User: The target is an acyl-CoA dehydrogenase/oxidase C-terminal domain-containing protein from Alcaligenaceae: MHSEIGTLLSSTFGRLLEQQHPAAYARRALAADHDAQRALWKELADGGWLEAGSEAFQAEYGPGIQLMGEWAGRALLTLPYGASAFLANALLERAPALSDVVLDLAAHPASIRCDRNGDEQGWIDAYGPTAQYLRLSRQDQHWLLARYDPATLEAVQGLDPTVALARLHGPAVAQAELPAAQVLPVLQNHLVFLLAQLTGTAGASLDLAIAYAKEREQFGRPIGQFQAIKHALVDAWTGLDNSRYAVEALLAARAAPDPGLAALASRLAASASRRAVKLVIQVHGGIGFSWEHDAQLYLKRAYRLAIEAERLATLMQD
The starting minibinder is: MTEMELLLKALDIALEAIYEKGIPDEEYIVNFEQASDDVKEAYDILKENGVDPKKLVKFLKGE

This is the structural model for those sequences.
Amino acid sequence: MHSEIGTLLSSTFGRLLEQQHPAAYARRALAADHDAQRALWKELADGGWLEAGSEAFQAEYGPGIQLMGEWAGRALLTLPYGASAFLANALLERAPALSDVVLDLAAHPASIRCDRNGDEQGWIDAYGPTAQYLRLSRQDQHWLLARYDPATLEAVQGLDPTVALARLHGPAVAQAELPAAQVLPVLQNHLVFLLAQLTGTAGASLDLAIAYAKEREQFGRPIGQFQAIKHALVDAWTGLDNSRYAVEALLAARAAPDPGLAALASRLAASASRRAVKLVIQVHGGIGFSWEHDAQLYLKRAYRLAIEAERLATLMQD
Amino acid sequence: MTEMELLLKALDIALEAIYEKGIPDEEYIVNFEQASDDVKEAYDILKENGVDPKKLVKFLKGE
Repeated sequence: MHSEIGTLLSSTFGRLLEQQHPAAYARRALAADHDAQRALWKELADGGWLEAGSEAFQAEYGPGIQLMGEWAGRALLTLPYGASAFLANALLERAPALSDVVLDLAAHPASIRCDRNGDEQGWIDAYGPTAQYLRLSRQDQHWLLARYDPATLEAVQGLDPTVALARLHGPAVAQAELPAAQVLPVLQNHLVFLLAQLTGTAGASLDLAIAYAKEREQFGRPIGQFQAIKHALVDAWTGLDNSRYAVEALLAARAAPDPGLAALASRLAASASRRAVKLVIQVHGGIGFSWEHDAQLYLKRAYRLAIEAERLATLMQD
Repeated sequence: MTEMELLLKALDIALEAIYEKGIPDEEYIVNFEQASDDVKEAYDILKENGVDPKKLVKFLKGE
């Protein structure tokens, strides 16, 4: 499935994140110096990474979306890269008139809420006043993309400590309608990135449990030598790998949106990832339930991503 | 069920209920008296089995 060139490109993306956004950075994200976040965003923009969701980029370098998503998930990435590169920029490619709605992505990272007309709550990930805040909503006969004024966002305390949260308020300051034919292919590609981010998060969490099982001793041996723990870790890893094949199948279907496959891939990745991150807590025992251990960060991120992915897949249905 | 298994079951119920209804206010989640019926179910499971619900609350708050 993944081309040699696409694999090399995604490895380059992964090295950038390992150098500039190691997973330990995510724990400090809300307290972190915003200059470091702006610097990383500039590197993503200057390096052409915001174009990764374009048809031209993927035609030249292969469909590295899934591998890039895995790296973003492993890093607990705290920037709206997926929404900016695989949703906002990809929509601009298909509908250039959206330049009246979508601000320059290099200057204004895009946070996007996807929902239906009539949904009662408008929560969105918050990235400060220089970001742009968009709502992509499904209407009866079309989709609507709307931009909101960052000054009107109302801060909200969320469960994921690595991402700030806000409620959308006030009227849109710009908006445009889009036919489903322009939106659904972009949503499916974004969903591939989101599901890969989910499986990457769960995979990084399993690595914590594997390392712990090799070092923690009971009865004179590492706990990873006990058959029950070994089998559970192998089963979780196998389930996660199986879900990756479903995400790969969704990526391969990118030429024509397939809502049924999107729903299936989302359910499989969500189920496998939730099982994995819960097992990680269980393997760590009491310390896994502690704020001081990173396992909870991966679990909270994975649950948020799983539910977001399942909602997005539902939005693709009728 | 062990205490850990009960905590993980309750956590699963609470997180799914919270995120299915949108991204929740943390105060709403950790204040049992204001919680939705589904989050109350998670706390009730712990109480019925002799597990202190404050362990779940501390985990959700990140403490």
Where do they meet?

Advisor: The binder's first helix lies across target Phe289, Ile281, Leu299 and Tyr303, with salt bridges to Lys278 and Arg274. Its following loop reaches target Trp123, and its third helix meets Lys300. Every structure and binding outcome here is computed rather than measured.

User: Call the running best the parent. What do the binder mutations proline 24 to threonine and phenylalanine 32 to tyrosine do?

Advisor: Both sit in the loop, where Pro24 grazes target Gln157 to Leu159 and Phe32 lacks a steady partner. The variant is superior by the score and becomes the parent. Thr24 rests against target Trp123 and Val156, which may help, though Tyr32 could contribute without contact.

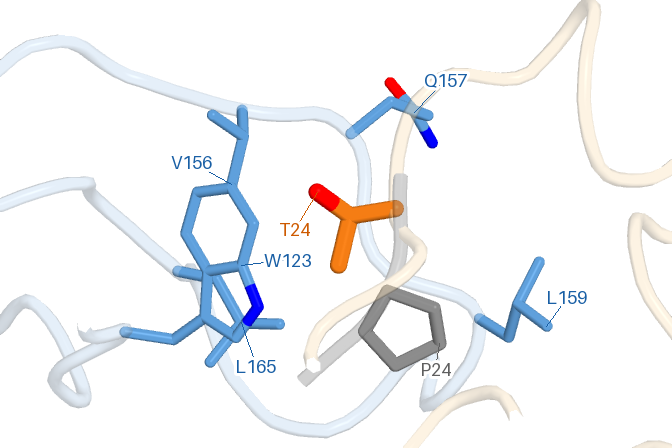
Proline 24 to threonine, old side chain gray and new orange, with target Trp123, Val156 and Leu159 in blue. Each close-up shows one of several predicted models, with close polar atoms joined by dashes; the text counts only contacts that most of the models share.

User: And glutamate 16 to methionine with tyrosine 19 to glutamine?

Advisor: On the first helix, Glu16 pairs with target Arg274, and Tyr19 lies against Tyr303, Arg304 and Ile307. The predicted loss is large. Both replacements still touch the target, but the salt bridge and aromatic ring are gone, and either could matter.

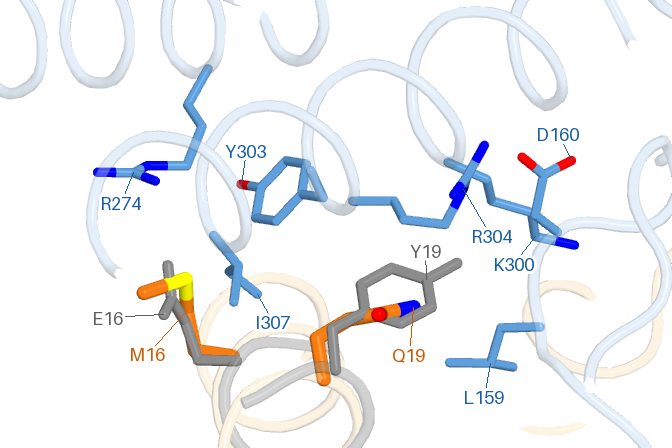
Glutamate 16 to methionine and tyrosine 19 to glutamine, with target Arg274, Tyr303 and Ile307.

User: What about aspartate 12 to lysine with glutamate 16 to aspartate?

Advisor: These first-helix acids pair with target Lys278 and Arg274, respectively. This variant is far inferior by the score. Both bridges vanish, probably because Lys12 brings like charges together and Asp16 is too short.

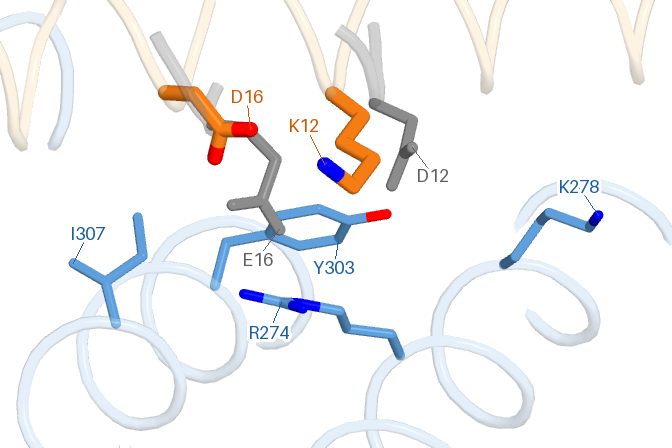
Aspartate 12 to lysine and glutamate 16 to aspartate, with target Arg274 and Lys278.

User: Glutamate 5 to glutamine with leucine 8 to threonine?

Advisor: Early in that helix, Glu5 brushes target Gln282, while Leu8 contacts Lys278 and Ile281. A large predicted loss follows. Gln5 stays peripheral, and Thr8 trades target Ile281 for Gln282, suggesting poorer hydrophobic cover.

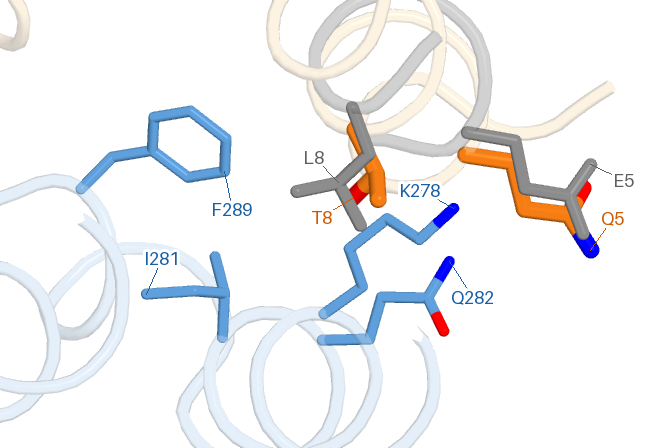
Glutamate 5 to glutamine and leucine 8 to threonine, with target Lys278, Ile281 and Gln282.

User: Leucine 8 to methionine with tyrosine 19 to phenylalanine?

Advisor: Leu8 meets target Lys278 and Ile281; Tyr19 meets Tyr303, Arg304 and Ile307. The result is inferior by the score. Both replacements touch more target residues, including Phe289 and Leu159 respectively, so the contacts don't readily explain it.

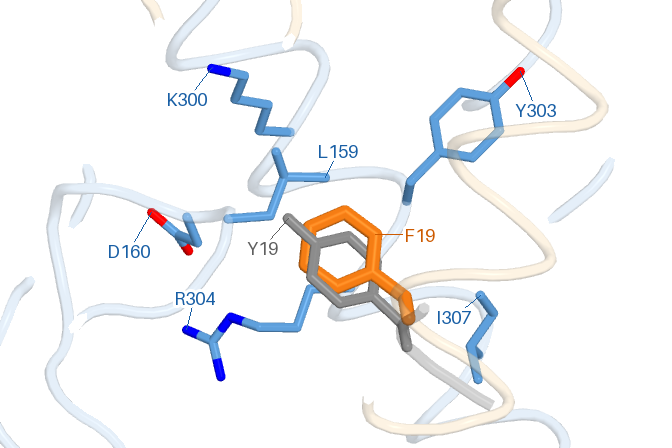
Tyrosine 19 to phenylalanine, with target Leu159, Tyr303 and Arg304.

User: How do leucine 15 to alanine and glutamate 26 to isoleucine fare?

Advisor: First-helix Leu15 leans on target Tyr303, while Glu26 in the loop has no lasting contact. They bring a predicted gain and are carried forward. Ala15 keeps its partner and Ile26 finds none, but the binder shifts, bringing its Met4, Leu8 and Leu11 against target Ile281, Phe289 and Tyr303. That repacking may be the benefit.

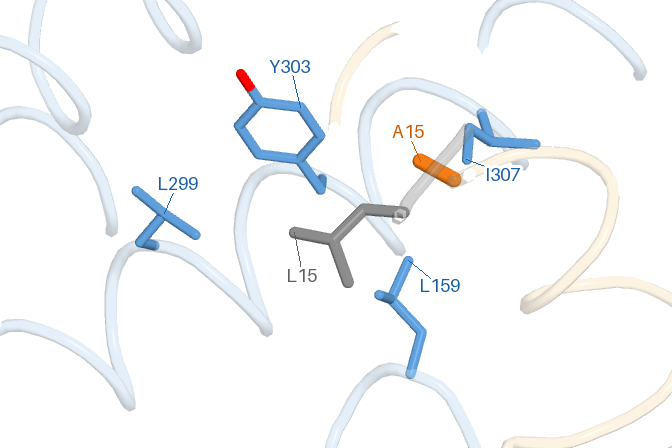
Leucine 15 to alanine, with target Leu299 and Tyr303.

User: Leucine 7 to phenylalanine with glutamate 16 to serine?

Advisor: First-helix Leu7 touches target Phe289, and Glu16 now pairs with Arg311. By the score, the variant is far inferior. Phe7 keeps the same partner, while Ser16 only grazes target Ile307, so the missing salt bridge is a plausible cause.

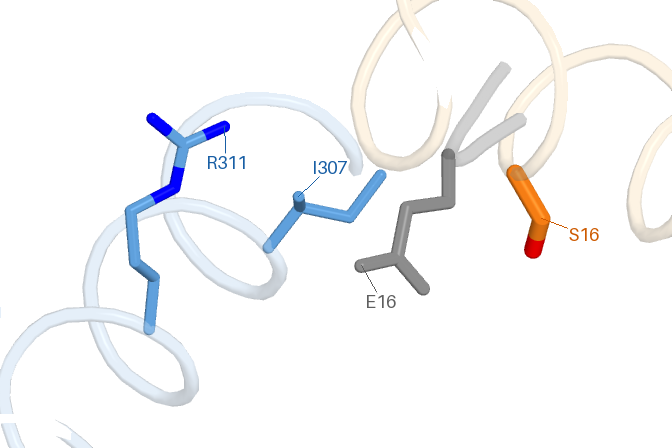
Glutamate 16 to serine, with target Ile307 and Arg311.

User: Threonine 24 to proline with aspartate 44 to lysine?

Advisor: In this parent, neither Thr24 nor second-helix Asp44 steadily touches the target. There is a predicted gain, making this the parent. The binder shifts again, and Pro24 nestles against target Trp123, Leu165 and Arg304, with a backbone hydrogen bond to Leu159. Binder Glu16 regains target Arg274. Proline may stiffen the loop usefully here, though Lys44, which makes no steady contact, could act indirectly.

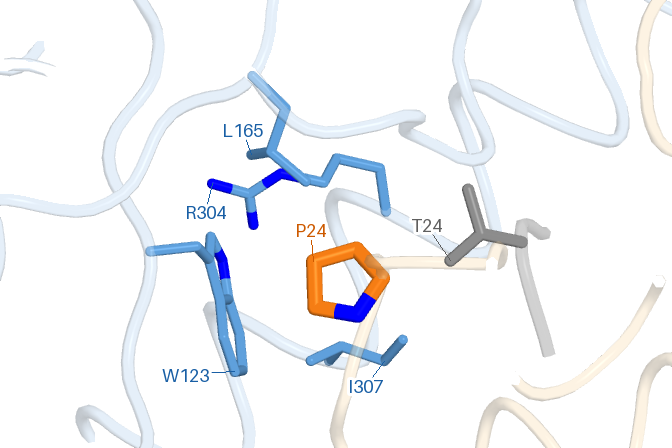
Threonine 24 to proline, the old binder laid onto the new pose, with target Trp123, Leu165 and Arg304.

User: Tyrosine 19 to leucine with aspartate 25 to alanine?

Advisor: Tyr19 now sits among target Ala270, Arg274, Tyr303 and Ala306 and hydrogen-bonds to Glu310. The loop's Asp25 pairs with target Arg167. The outcome is a large predicted loss. Leu19 touches only target Ile307, and Ala25 cannot form a salt bridge; either change could be responsible.

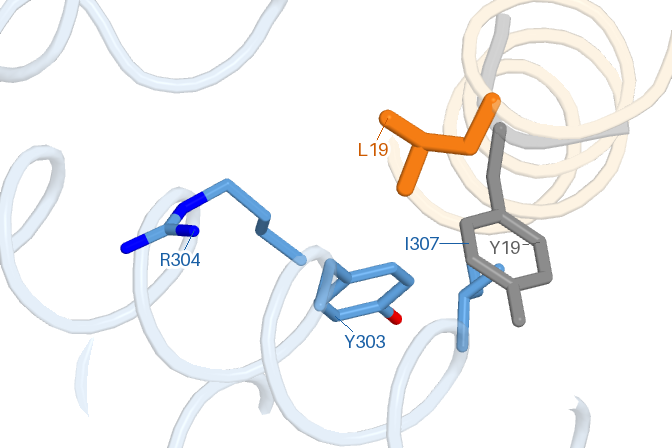
Tyrosine 19 to leucine, the old binder laid onto the new pose, with target Tyr303, Arg304 and Ile307.

User: What of aspartate 12 to isoleucine with isoleucine 26 to lysine?

Advisor: Asp12 pairs with target Lys278. Ile26 now lies along target Gln157 to Leu159, sharing a backbone hydrogen bond with Gln157. This pair is far inferior by the score. The binder cannot be placed reliably, so blaming the removed charge or altered loop is conjecture.

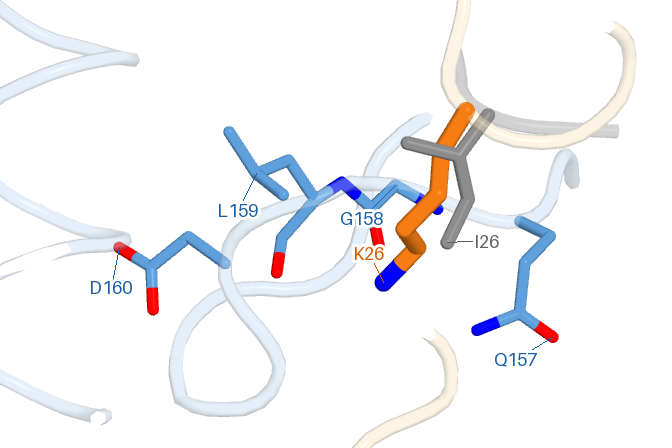
Isoleucine 26 to lysine, the variant laid onto the parent's pose, with target Gln157, Gly158 and Leu159.

User: Isoleucine 26 to glutamine with leucine 60 to alanine?

Advisor: Ile26 lines that same target loop, while third-helix Leu60 skims Leu159 and Lys300. The predicted loss is large. Ala60 stays marginal, Gln26 has no steady contact, and the binder shifts, suggesting that its loop loses an anchor.

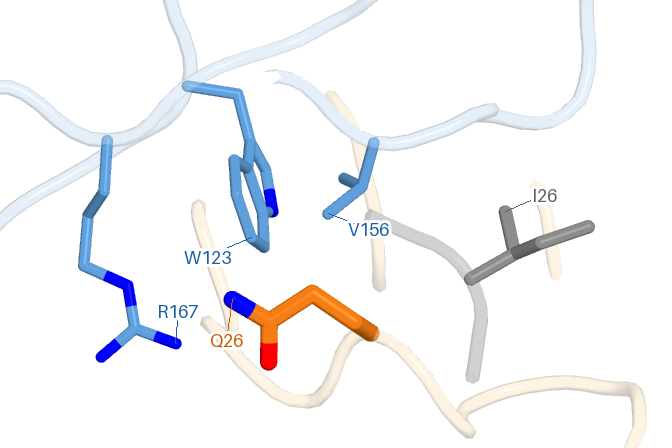
Isoleucine 26 to glutamine, the old binder laid onto the new pose, with target Trp123, Val156 and Arg167.

User: Alanine 15 to leucine with leucine 60 to phenylalanine?

Advisor: Ala15 touches only target Tyr303, and Leu60 hardly reaches Leu159 and Lys300. The variant proves superior by the score and replaces the parent. Leu15 adds target Lys278 and Leu299, and Phe60 settles on Leu159. The larger side chains probably fill space available in this pose, though their effects aren't separable.

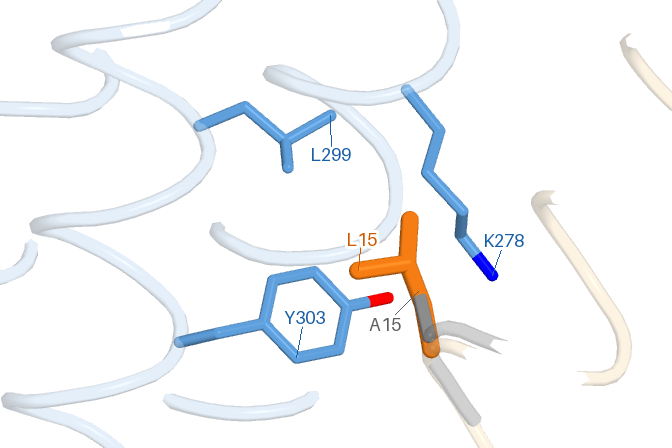
Alanine 15 to leucine, with target Lys278, Leu299 and Tyr303.

User: Methionine 4 to isoleucine with tyrosine 19 to glutamate?

Advisor: Met4, near the first helix's start, covers target Gly285 and Phe289; Tyr19 spans Ala270, Tyr303 and Glu310. The variant is about level by the score, so the parent stays. Ile4 meets target Gly285 and Gly286. Glu19 pairs with target Arg274, perhaps offsetting the loss of the ring and of binder Glu16's bridges.

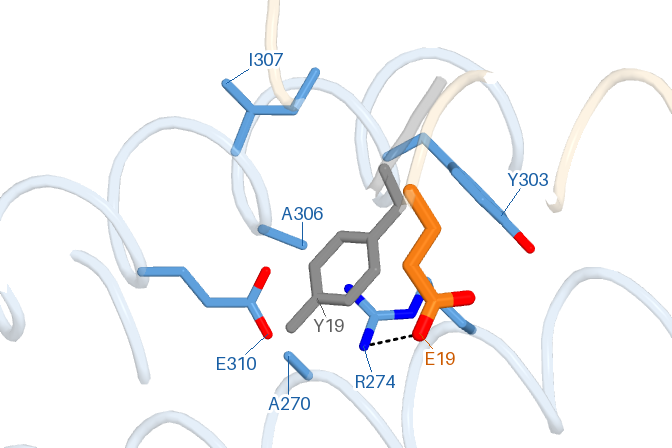
Tyrosine 19 to glutamate, with target Arg274, Tyr303 and Glu310.

User: Leucine 11 to methionine with phenylalanine 59 to isoleucine?

Advisor: Both touch target Phe289, and third-helix Phe59 also meets Gln296, Leu299 and Lys300. A large predicted loss results. Met11 adds target Leu299, but Ile59 keeps only Phe289 and a backbone hydrogen bond to Lys300. Isoleucine probably cannot cover the surface that the ring does.

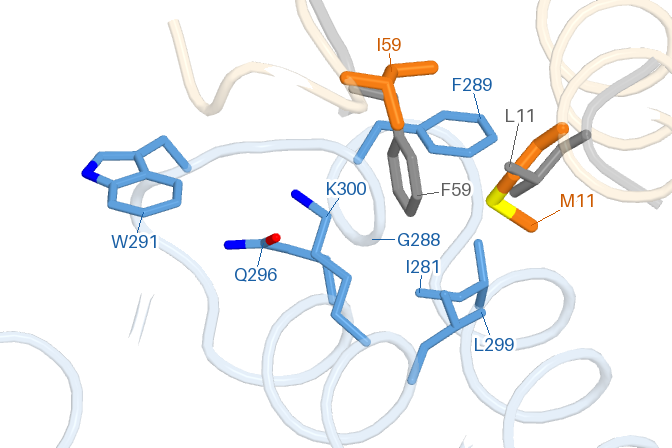
Leucine 11 to methionine and phenylalanine 59 to isoleucine, with target Phe289, Gln296, Leu299 and Lys300.

User: Isoleucine 23 to lysine with isoleucine 26 to valine?

Advisor: In the loop, Ile23 touches target Trp123, and Ile26 follows Gln157 to Leu159. The prediction is essentially unchanged, and the parent stays. Lys23 still meets target Trp123, and Val26 keeps the backbone bond and most of the packing, which may explain the tolerance.

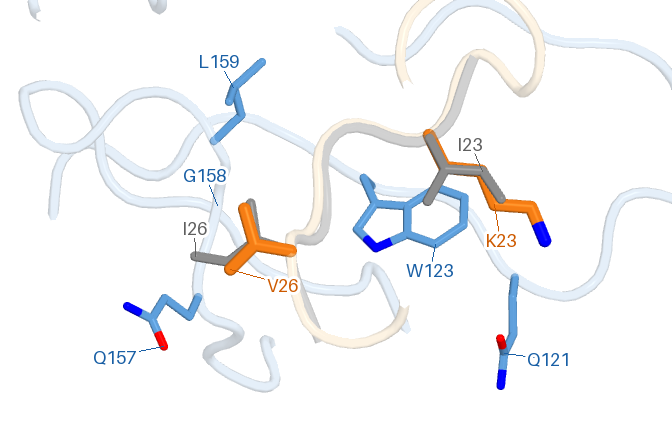
Isoleucine 23 to lysine and isoleucine 26 to valine, with target Trp123, Gln157 and Leu159.

User: Which design is best overall?

Advisor: It is the current parent: MTEMELLLKALDIALEAIYEKGIPDIEYIVNYEQASDDVKEAYKILKENGVDPKKLVKFFKGE
Far superior to the start by the score, it has a confidently predicted interface. It differs by Ile26, Tyr32, Lys44 and Phe60, since positions 15 and 24 return to their original residues.

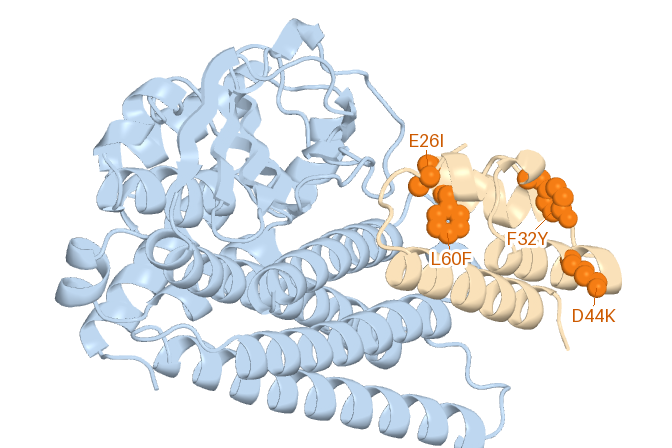
The final complex, target pale blue and binder pale orange, with side chains that differ from the start as orange spheres.

User: What does this target want from a binder?

Advisor: The predictions favor a hydrophobic helix face at binder positions 4, 7, 8, 11 and 15, covering target Phe289, Ile281, Leu299 and Tyr303, with aromatic binder residues at 59 and 60 alongside. They favor binder Asp12 and Glu16 opposite target Lys278 and Arg274, and tyrosine at 19, although glutamate is tolerated there in one pairing. In the binder's loop, they favor Pro24 against target Trp123, Asp25 against Arg167, and isoleucine or valine at 26 along Gln157 to Leu159.

They disfavor removing or shortening those acids, polar residues at 8 or 26, and losing the ring at 59. Because the mutations come in pairs and the pose moves, each single-position preference remains an inference.